# A helical minibinder against a HigA family antidote protein

The starting design was an 82-residue minibinder that lay with its second and third helices against the target, a HigA family addiction module antidote protein from an unclassified Methylobacterium. All structures and binding effects described here were computed, and none were measured.

Target sequence: MPIMSYRLQNPGHPGGYVLRNVIEPRDLTVMDAASLLDVPRQALFDFLNEKVPLTAELAFRIETVFGIEMETLMDMQTQFDIAEARKQFQPLRTELAAKARAPMPGSAQQPADIPMRTVVRRSSALA

Starting binder: SKEKEEYKKILKDLRKKYDKLLKEGDEDEEKFKKVLDEQEEMIKKINEINQDDLISDMFWLVKNYQKKIQKKLDEIKKKKKQ

Predicted structure:
Amino acid sequence: MPIMSYRLQNPGHPGGYVLRNVIEPRDLTVMDAASLLDVPRQALFDFLNEKVPLTAELAFRIETVFGIEMETLMDMQTQFDIAEARKQFQPLRTELAAKARAPMPGSAQQPADIPMRTVVRRSSALA
Amino acid sequence: SKEKEEYKKILKDLRKKYDKLLKEGDEDEEKFKKVLDEQEEMIKKINEINQDDLISDMFWLVKNYQKKIQKKLDEIKKKKKQ
């Protein structure tokens, strides 16, 4: 059975997910959760309030203590980072595309003629 | 809001359902394959809805349990090859 990869159009920060779906359902305070995870209370608070990104170490600790797959948490952070980067660099897209189409002055610029294997790509894009 | 409380209940019920499945020690491959198929269809439907935090949370909860259930299925298959 293939596992299809889906991307959210407006992904949220993993900190909010953990707060709403890991900590709050267990009736934990941030202090209790920080103690269980063996991290400074302020560090966890900053993550849950979406002030700082998820680190791999924190993802590992959350998986170990609460059972949420580390891969899922890291995927959330990745999708969030991609979405933020696309918003931040949207104006650059047009500029780079124009440069890619312009002839290079004083030189013939071709990608090297590298034999390319025909690769059948199976991708599912969610729209 | 009332809609948010309904989604929170759905999330809680899904977590209970998947946790129970994973805890029971059942080694029926077809049972796990069926749940994986249901999760995939749920993810497709979730992805068609206007996204807010709770819909996004449902997507990630189901994705997380899909990974756990797939790992369990792989363990069952490996056991039968030994």

On binder helix 2, E40, I43 and K44 gathered around target Y6, while Q51 in the following loop rested on target L8. Helix 3 began with D53 and D57 paired with target R20, then set F59 against target Y6 and L8, and W60 among target L8, Y17, T72, D75, M76 and Q79. Farther along, binder N64, K67, K68 and K71 faced the acid-rich target stretch from G67 to D75. Each step mutated the best design so far, called the template.

## Target Y6 and the middle of the interface

In step 1, N47S was predicted to be highly beneficial for binding. The binder's asparagine on helix 2 had only grazed target Y6, R7 and L8. Serine settled against Y6, and binder Q51 gained a hydrogen bond to the backbone of target N10, suggesting that a smaller side chain let this segment fit more closely. The mutant became the template.

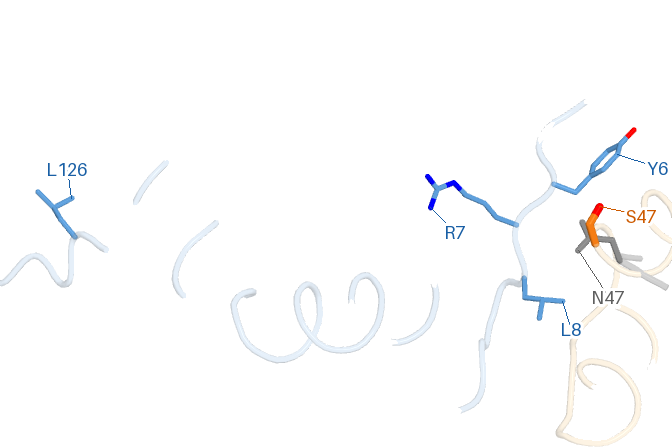
N47S beside target Y6, R7 and L8, with the old side chain in gray, the new one in orange and target residues in blue. Each close-up shows one of several predicted models, with close polar atoms joined by dashes; the discussion ignores those that don't recur across predictions.

When S47N/N64F was introduced in step 2, predicted binding declined sharply. Binder N64 on helix 3 had hydrogen-bonded to target T72 and the backbone of E69, whereas phenylalanine, with no polar side-chain group, only leaned on target I68. Because S47N also undid the previous gain, the cost of N64F could not be separated out. Neither mutation was kept.

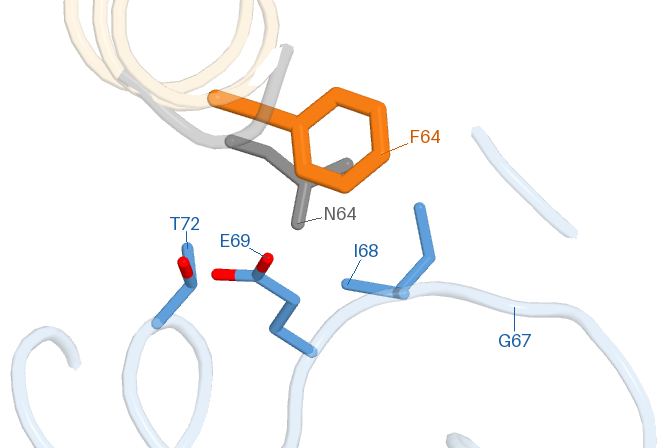
N64F with target G67, I68, E69 and T72.

Applied to the template in step 3, R15N/L61R disfavored modelled binding and was dropped. On binder helix 1, position 15 lost its faint contact with target N21 and P25. On helix 3, R61 formed a hydrogen bond to target N21 where leucine had skimmed Y17. That new bond apparently did not offset the other changes, which included binder S47 slipping off target Y6.

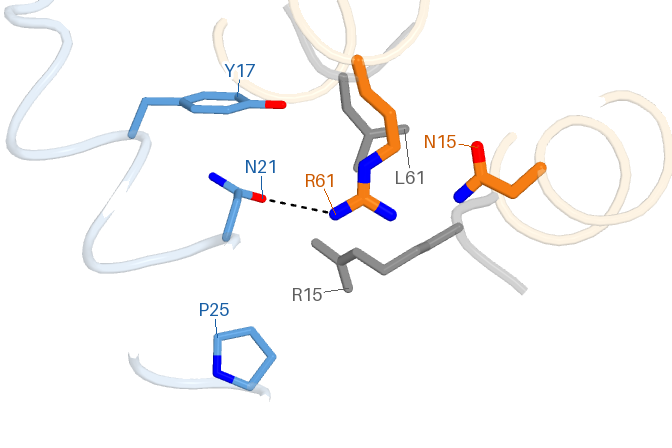
R15N/L61R with target Y17, N21 and P25.

In step 4, I49V roughly matched the template in predicted binding and was not adopted. Either side chain at this binder loop position only brushed target Q9, so removing a carbon changed little at the interface.

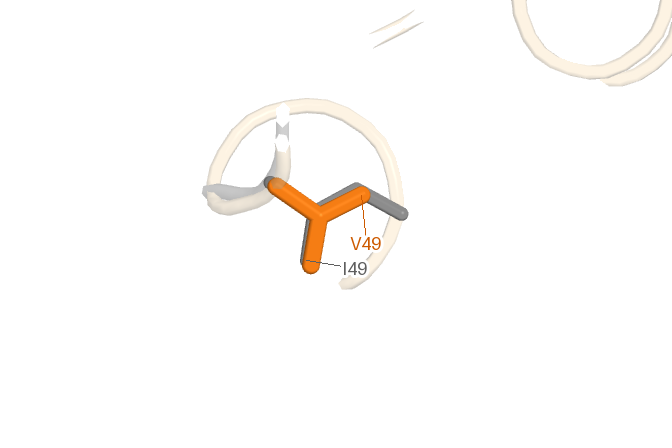
I49V, with no target residue near enough to be drawn.

## The patch around target R20

In step 5, D57N was computed to be strongly detrimental to binding. The binder's aspartate had formed a salt bridge with target R20, hydrogen-bonded to N21 and rested against Y17. Asparagine hardly reached any of them, and binder D53 also lost contact with R20. Since the two side chains are similar in size, the missing charge was the likely cause. D57 stayed.

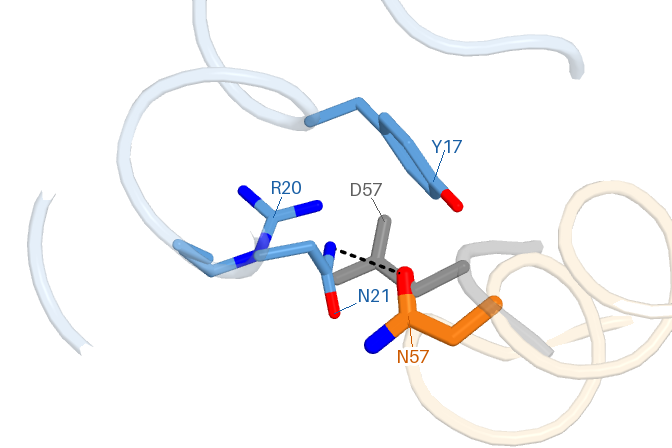
D57N with target Y17, R20 and N21.

With S47I/D53Q in step 6, predicted binding fell steeply, and the pair was discarded. Binder I47 still met target Y6, and binder Q53 still met target R20, but binder Q51 lost its bond to target N10 and binder D57 fitted less closely against target N21. Added bulk at 47, lost charge at 53, or both could have been responsible.

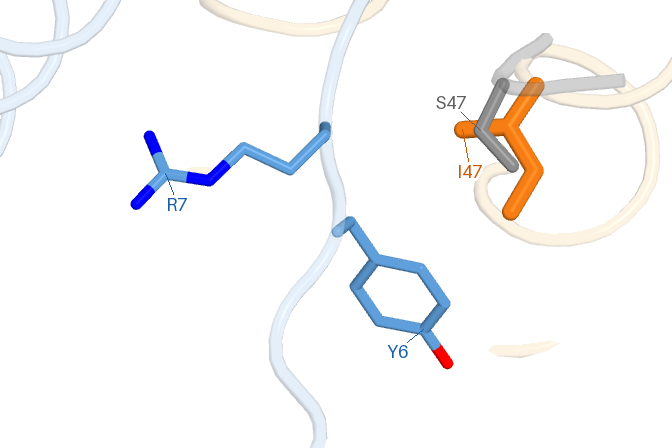
S47I beside target Y6 and R7.

## The target's acidic stretch and N-terminal segment

In step 7, K63L/K67Y favored predicted binding. On helix 3, Y67 kept the lysine's contacts with target E69, E71 and T72, reached target M1 and hydrogen-bonded to target D75. Binder L63 lightly touched target M4, T72 and D75, where lysine had made no lasting contact. Binder K68 and K71 also gained salt bridges to target E69 and E71, respectively. Both mutations entered the template.

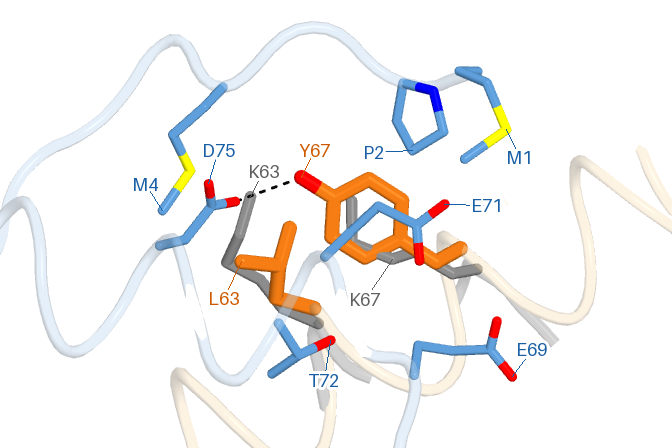
K63L/K67Y with target M1, M4, E69, E71, T72 and D75.

In step 8, K44H/F59K fell far short of the template in modelled binding and was rejected. Binder K44 had lain against target Y6, and binder F59 against target Y6 and L8, but neither replacement held a contact. Binder E40 and W60 also lost their packing against Y6 and L8, respectively. A charge beside this nonpolar patch may have been unfavorable, though the histidine could have contributed too.

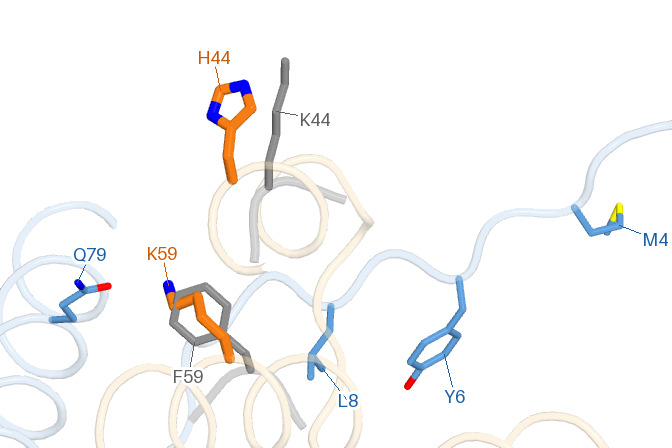
K44H/F59K with target M4, Y6, L8 and Q79.

For predicted binding, E40D in step 9 was about neutral, so the template kept E40. The shorter acid on helix 2 still reached target Y6, suggesting some freedom in length here. Binder W60 gained a contact with target T72, to no evident benefit.

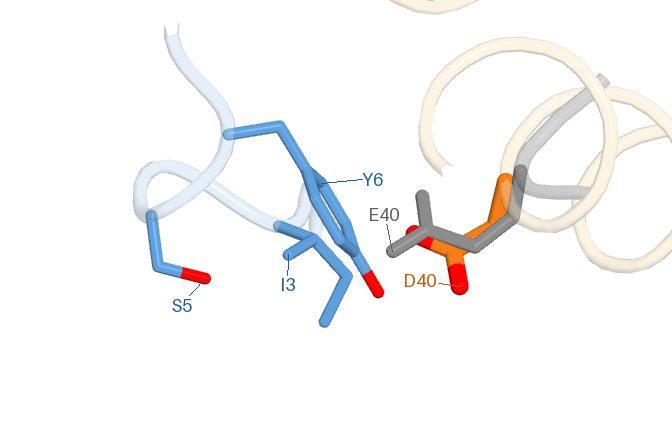
E40D with target I3, S5 and Y6.

When N64Q was introduced in step 10, computed binding declined greatly. Glutamine stayed against target I68 but hydrogen-bonded to target Y17 in place of T72 and the E69 backbone. The salt bridges from binder K68 to target E69 and from binder K71 to target E71 also disappeared. An extra methylene seemed enough to misplace the amide, and N64 was retained.

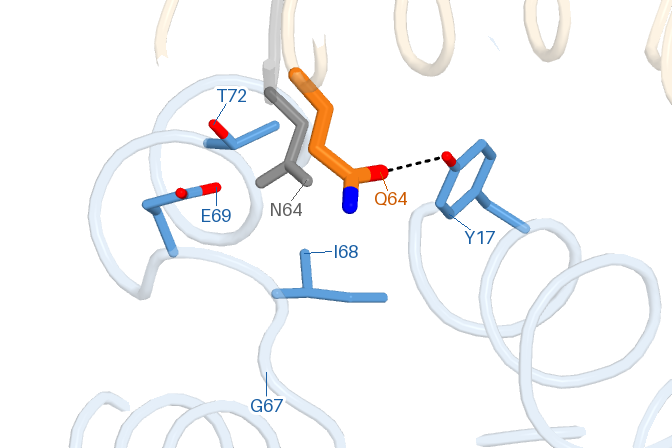
N64Q with target Y17, I68, E69 and T72.

In step 11, the reversion Y67K disfavored predicted binding. Lysine formed salt bridges with target E71 and D75 but gave up the ring's contacts with target M1 and T72, and binder K68 and K71 lost the salt bridges gained in step 7. With binder L63 unchanged, this isolated a benefit of tyrosine, probably its broad surface combined with a hydroxyl for target D75. Y67 stayed.

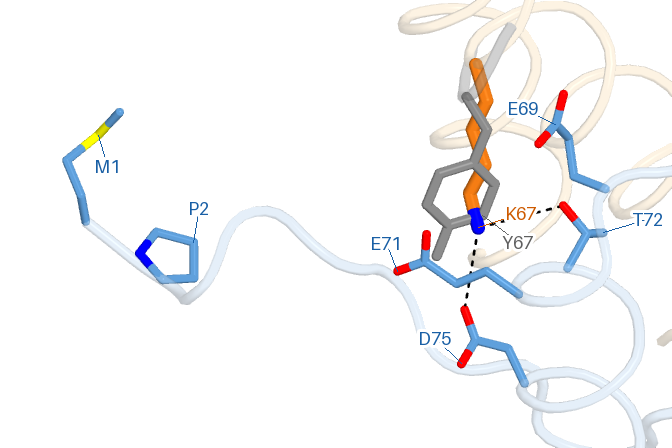
Y67K with target M1, E69, E71, T72 and D75.

In step 12, Q51W/Q66F underperformed the template by a wide margin in predicted binding and was set aside. Binder Q51 had touched target L8 and hydrogen-bonded to the backbone of Q9, while tryptophan found no stable contact. On helix 3, position 66 shifted from target P2 to I3, which binder E40 and I43 now also touched. The indole may have been too large for the loop site, but it was not tested alone.

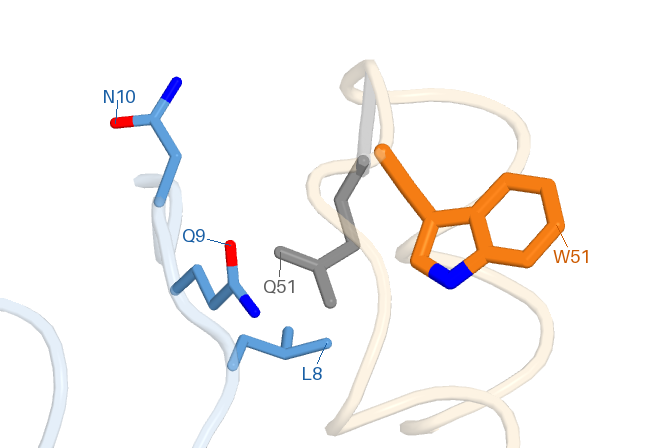
Q51W with target L8, Q9 and N10.

In step 13, K68N was predicted to be very detrimental to binding and was not kept. Asparagine still touched target E69 but lost the lysine's salt bridge to it and the hydrogen bond to the backbone of target G67. Binder Y67 also let go of target T72 and D75. Position 68 appeared to need reach and positive charge.

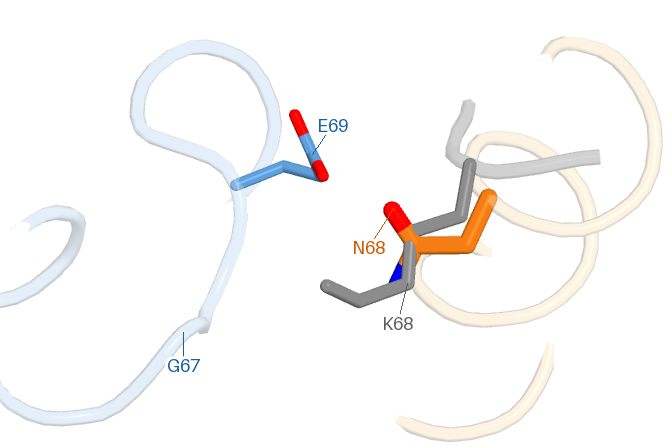
K68N beside target G67 and E69.

## The binder loop and its flanking helices

When Q51A/D53E was introduced in step 14, modelled binding improved, and both mutations were carried forward. Alanine gave up the hydrogen bond to target Q9 and only grazed L8, but the backbone of binder E48 gained a bond to Q9. Binder E53 preserved the salt bridge with target R20. A less crowded loop or a longer acid might have helped, though the contacts did not settle which.

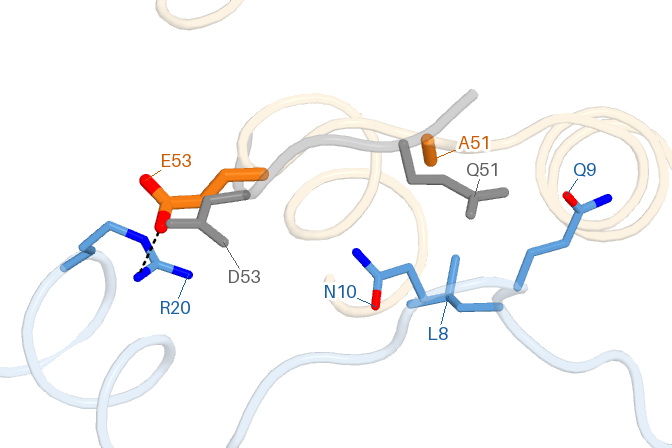
Q51A/D53E with target L8, Q9, N10 and R20.

Applied to this template in step 15, D57M/K68R disfavored predicted binding and was dropped. Methionine lost the aspartate's salt bridge with target R20, its hydrogen bond to N21 and its contact with Y17. Arginine kept the salt bridge to target E69 but not the bond to the G67 backbone. The result agreed with a need for an acid at 57, although either mutation could have carried a cost.

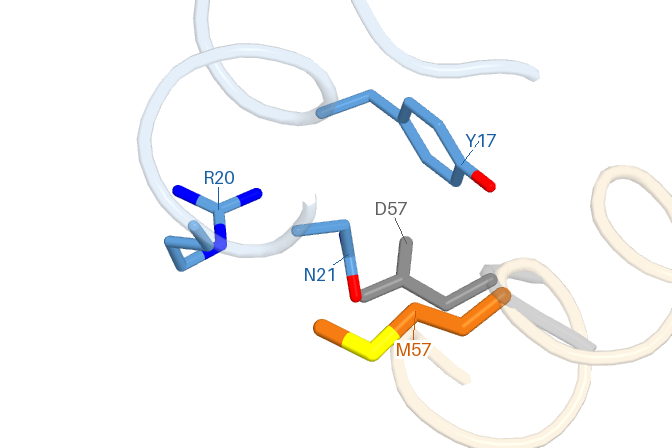
D57M with target Y17, R20 and N21.

In step 16, F59I/Q70L trailed far behind the template in computed binding and was rejected. Binder I59 still contacted target Y6 and L8, while L70, late in helix 3, lost the glutamine's contact with target M1. Helix 2 also loosened: binder E40 and K44 no longer nestled against target Y6, and the backbone of binder S47 lost its bond to target Q9.

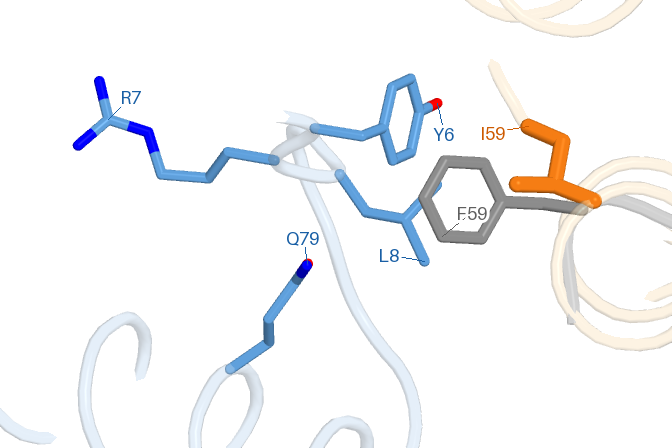
F59I with target Y6, R7, L8 and Q79.

In step 17, F59A was roughly neutral for predicted binding, and the template kept F59. Alanine lost the ring's contact with target Y6 and scarcely reached L8, and binder S47 also drew away from Y6. The ring therefore seemed dispensable. The losses in steps 8 and 16 more likely came from introducing a charged or β-branched side chain, or from the accompanying mutations.

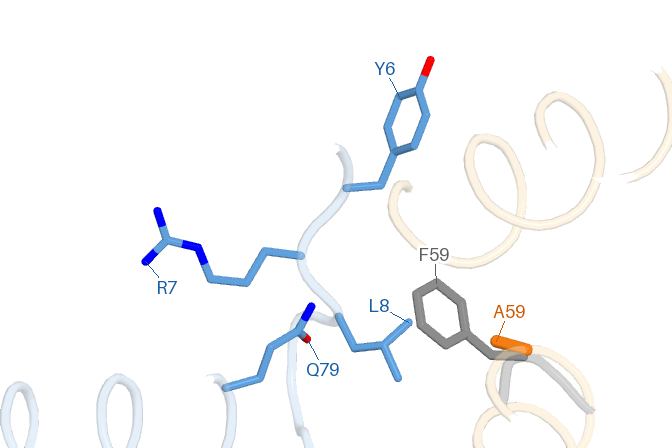
F59A with target Y6, R7, L8 and Q79.

With S47R/E53I in step 18, predicted binding dropped sharply, and neither mutation was kept. Binder R47 lay against target Y6 and R7, but the backbone bonds from binder positions 47 and 48 to target Q9 were gone. Binder I53 touched target R20 without being able to pair with its charge. As in step 6, bulk at 47 and loss of the acid at 53 came together and could not be told apart.

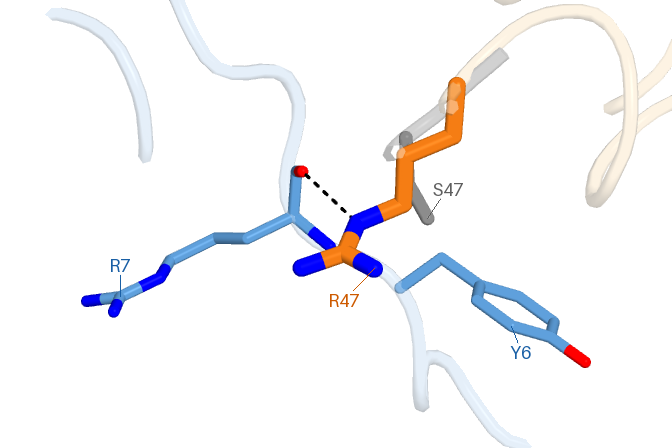
S47R beside target Y6 and R7.

In step 19, R15L/I49F disfavored modelled binding and was not adopted. Binder L15 lost the arginine's slight contact with target N21, and binder F49 only brushed target Q9, as isoleucine had. These marginal contacts did not explain the decline. The effect may have been indirect, since binder E40 released target Y6 and binder S47 lost its backbone bond to target Q9.

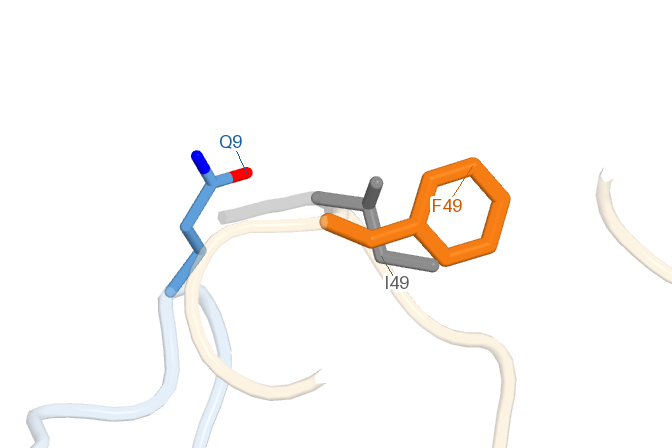
I49F beside target Q9.

## The interface as a whole

The best design was the template from step 14, carrying N47S/Q51A/D53E/K63L/K67Y. It was predicted to bind far better than the starting design, and its interface was modelled with confidence.

Final binder: SKEKEEYKKILKDLRKKYDKLLKEGDEDEEKFKKVLDEQEEMIKKISEINADELISDMFWLVLNYQYKIQKKLDEIKKKKKQ

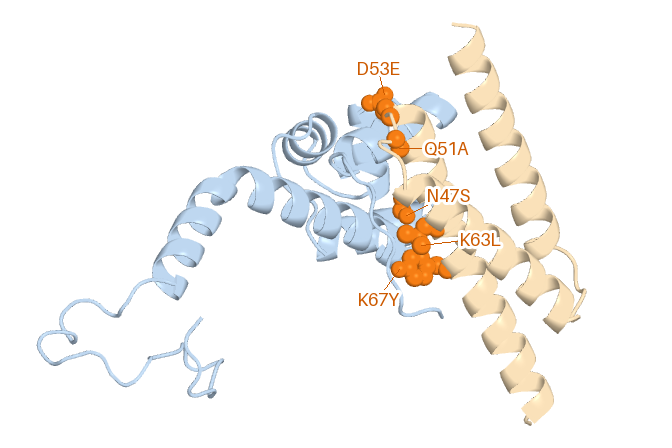
The final complex, with the target in pale blue, the binder in pale orange and side chains that differ from the start as orange spheres.

The predictions favored a binder whose helix 3 matched the target's charges, with acids at 53 and 57 facing target R20 and lysines at 68 and 71 facing target E69 and E71. Single mutations gave the clearest support on this helix for aspartate at 57, the short amide of asparagine at 64, tyrosine over lysine at 67 and lysine at 68. Binder W60 sat among target L8, Y17, D75, M76 and Q79, although neither it nor K71 was varied.

Along target Y6 to Q9, the predictions favored a small serine at binder position 47, with binder E40, I43 and K44 around the Y6 ring. Alanine at 51 and glutamate at 53 were favored as a pair, while aspartate at 40, valine at 49 and alanine at 59 were tolerated. The changes they most clearly argued against were neutralizing 57, lengthening 64 and placing a short, neutral residue at 68. On the weaker evidence of paired mutations, they also disfavored bulky side chains at 47, 49 and 51, an uncharged residue at 53, and lysine or isoleucine at 59.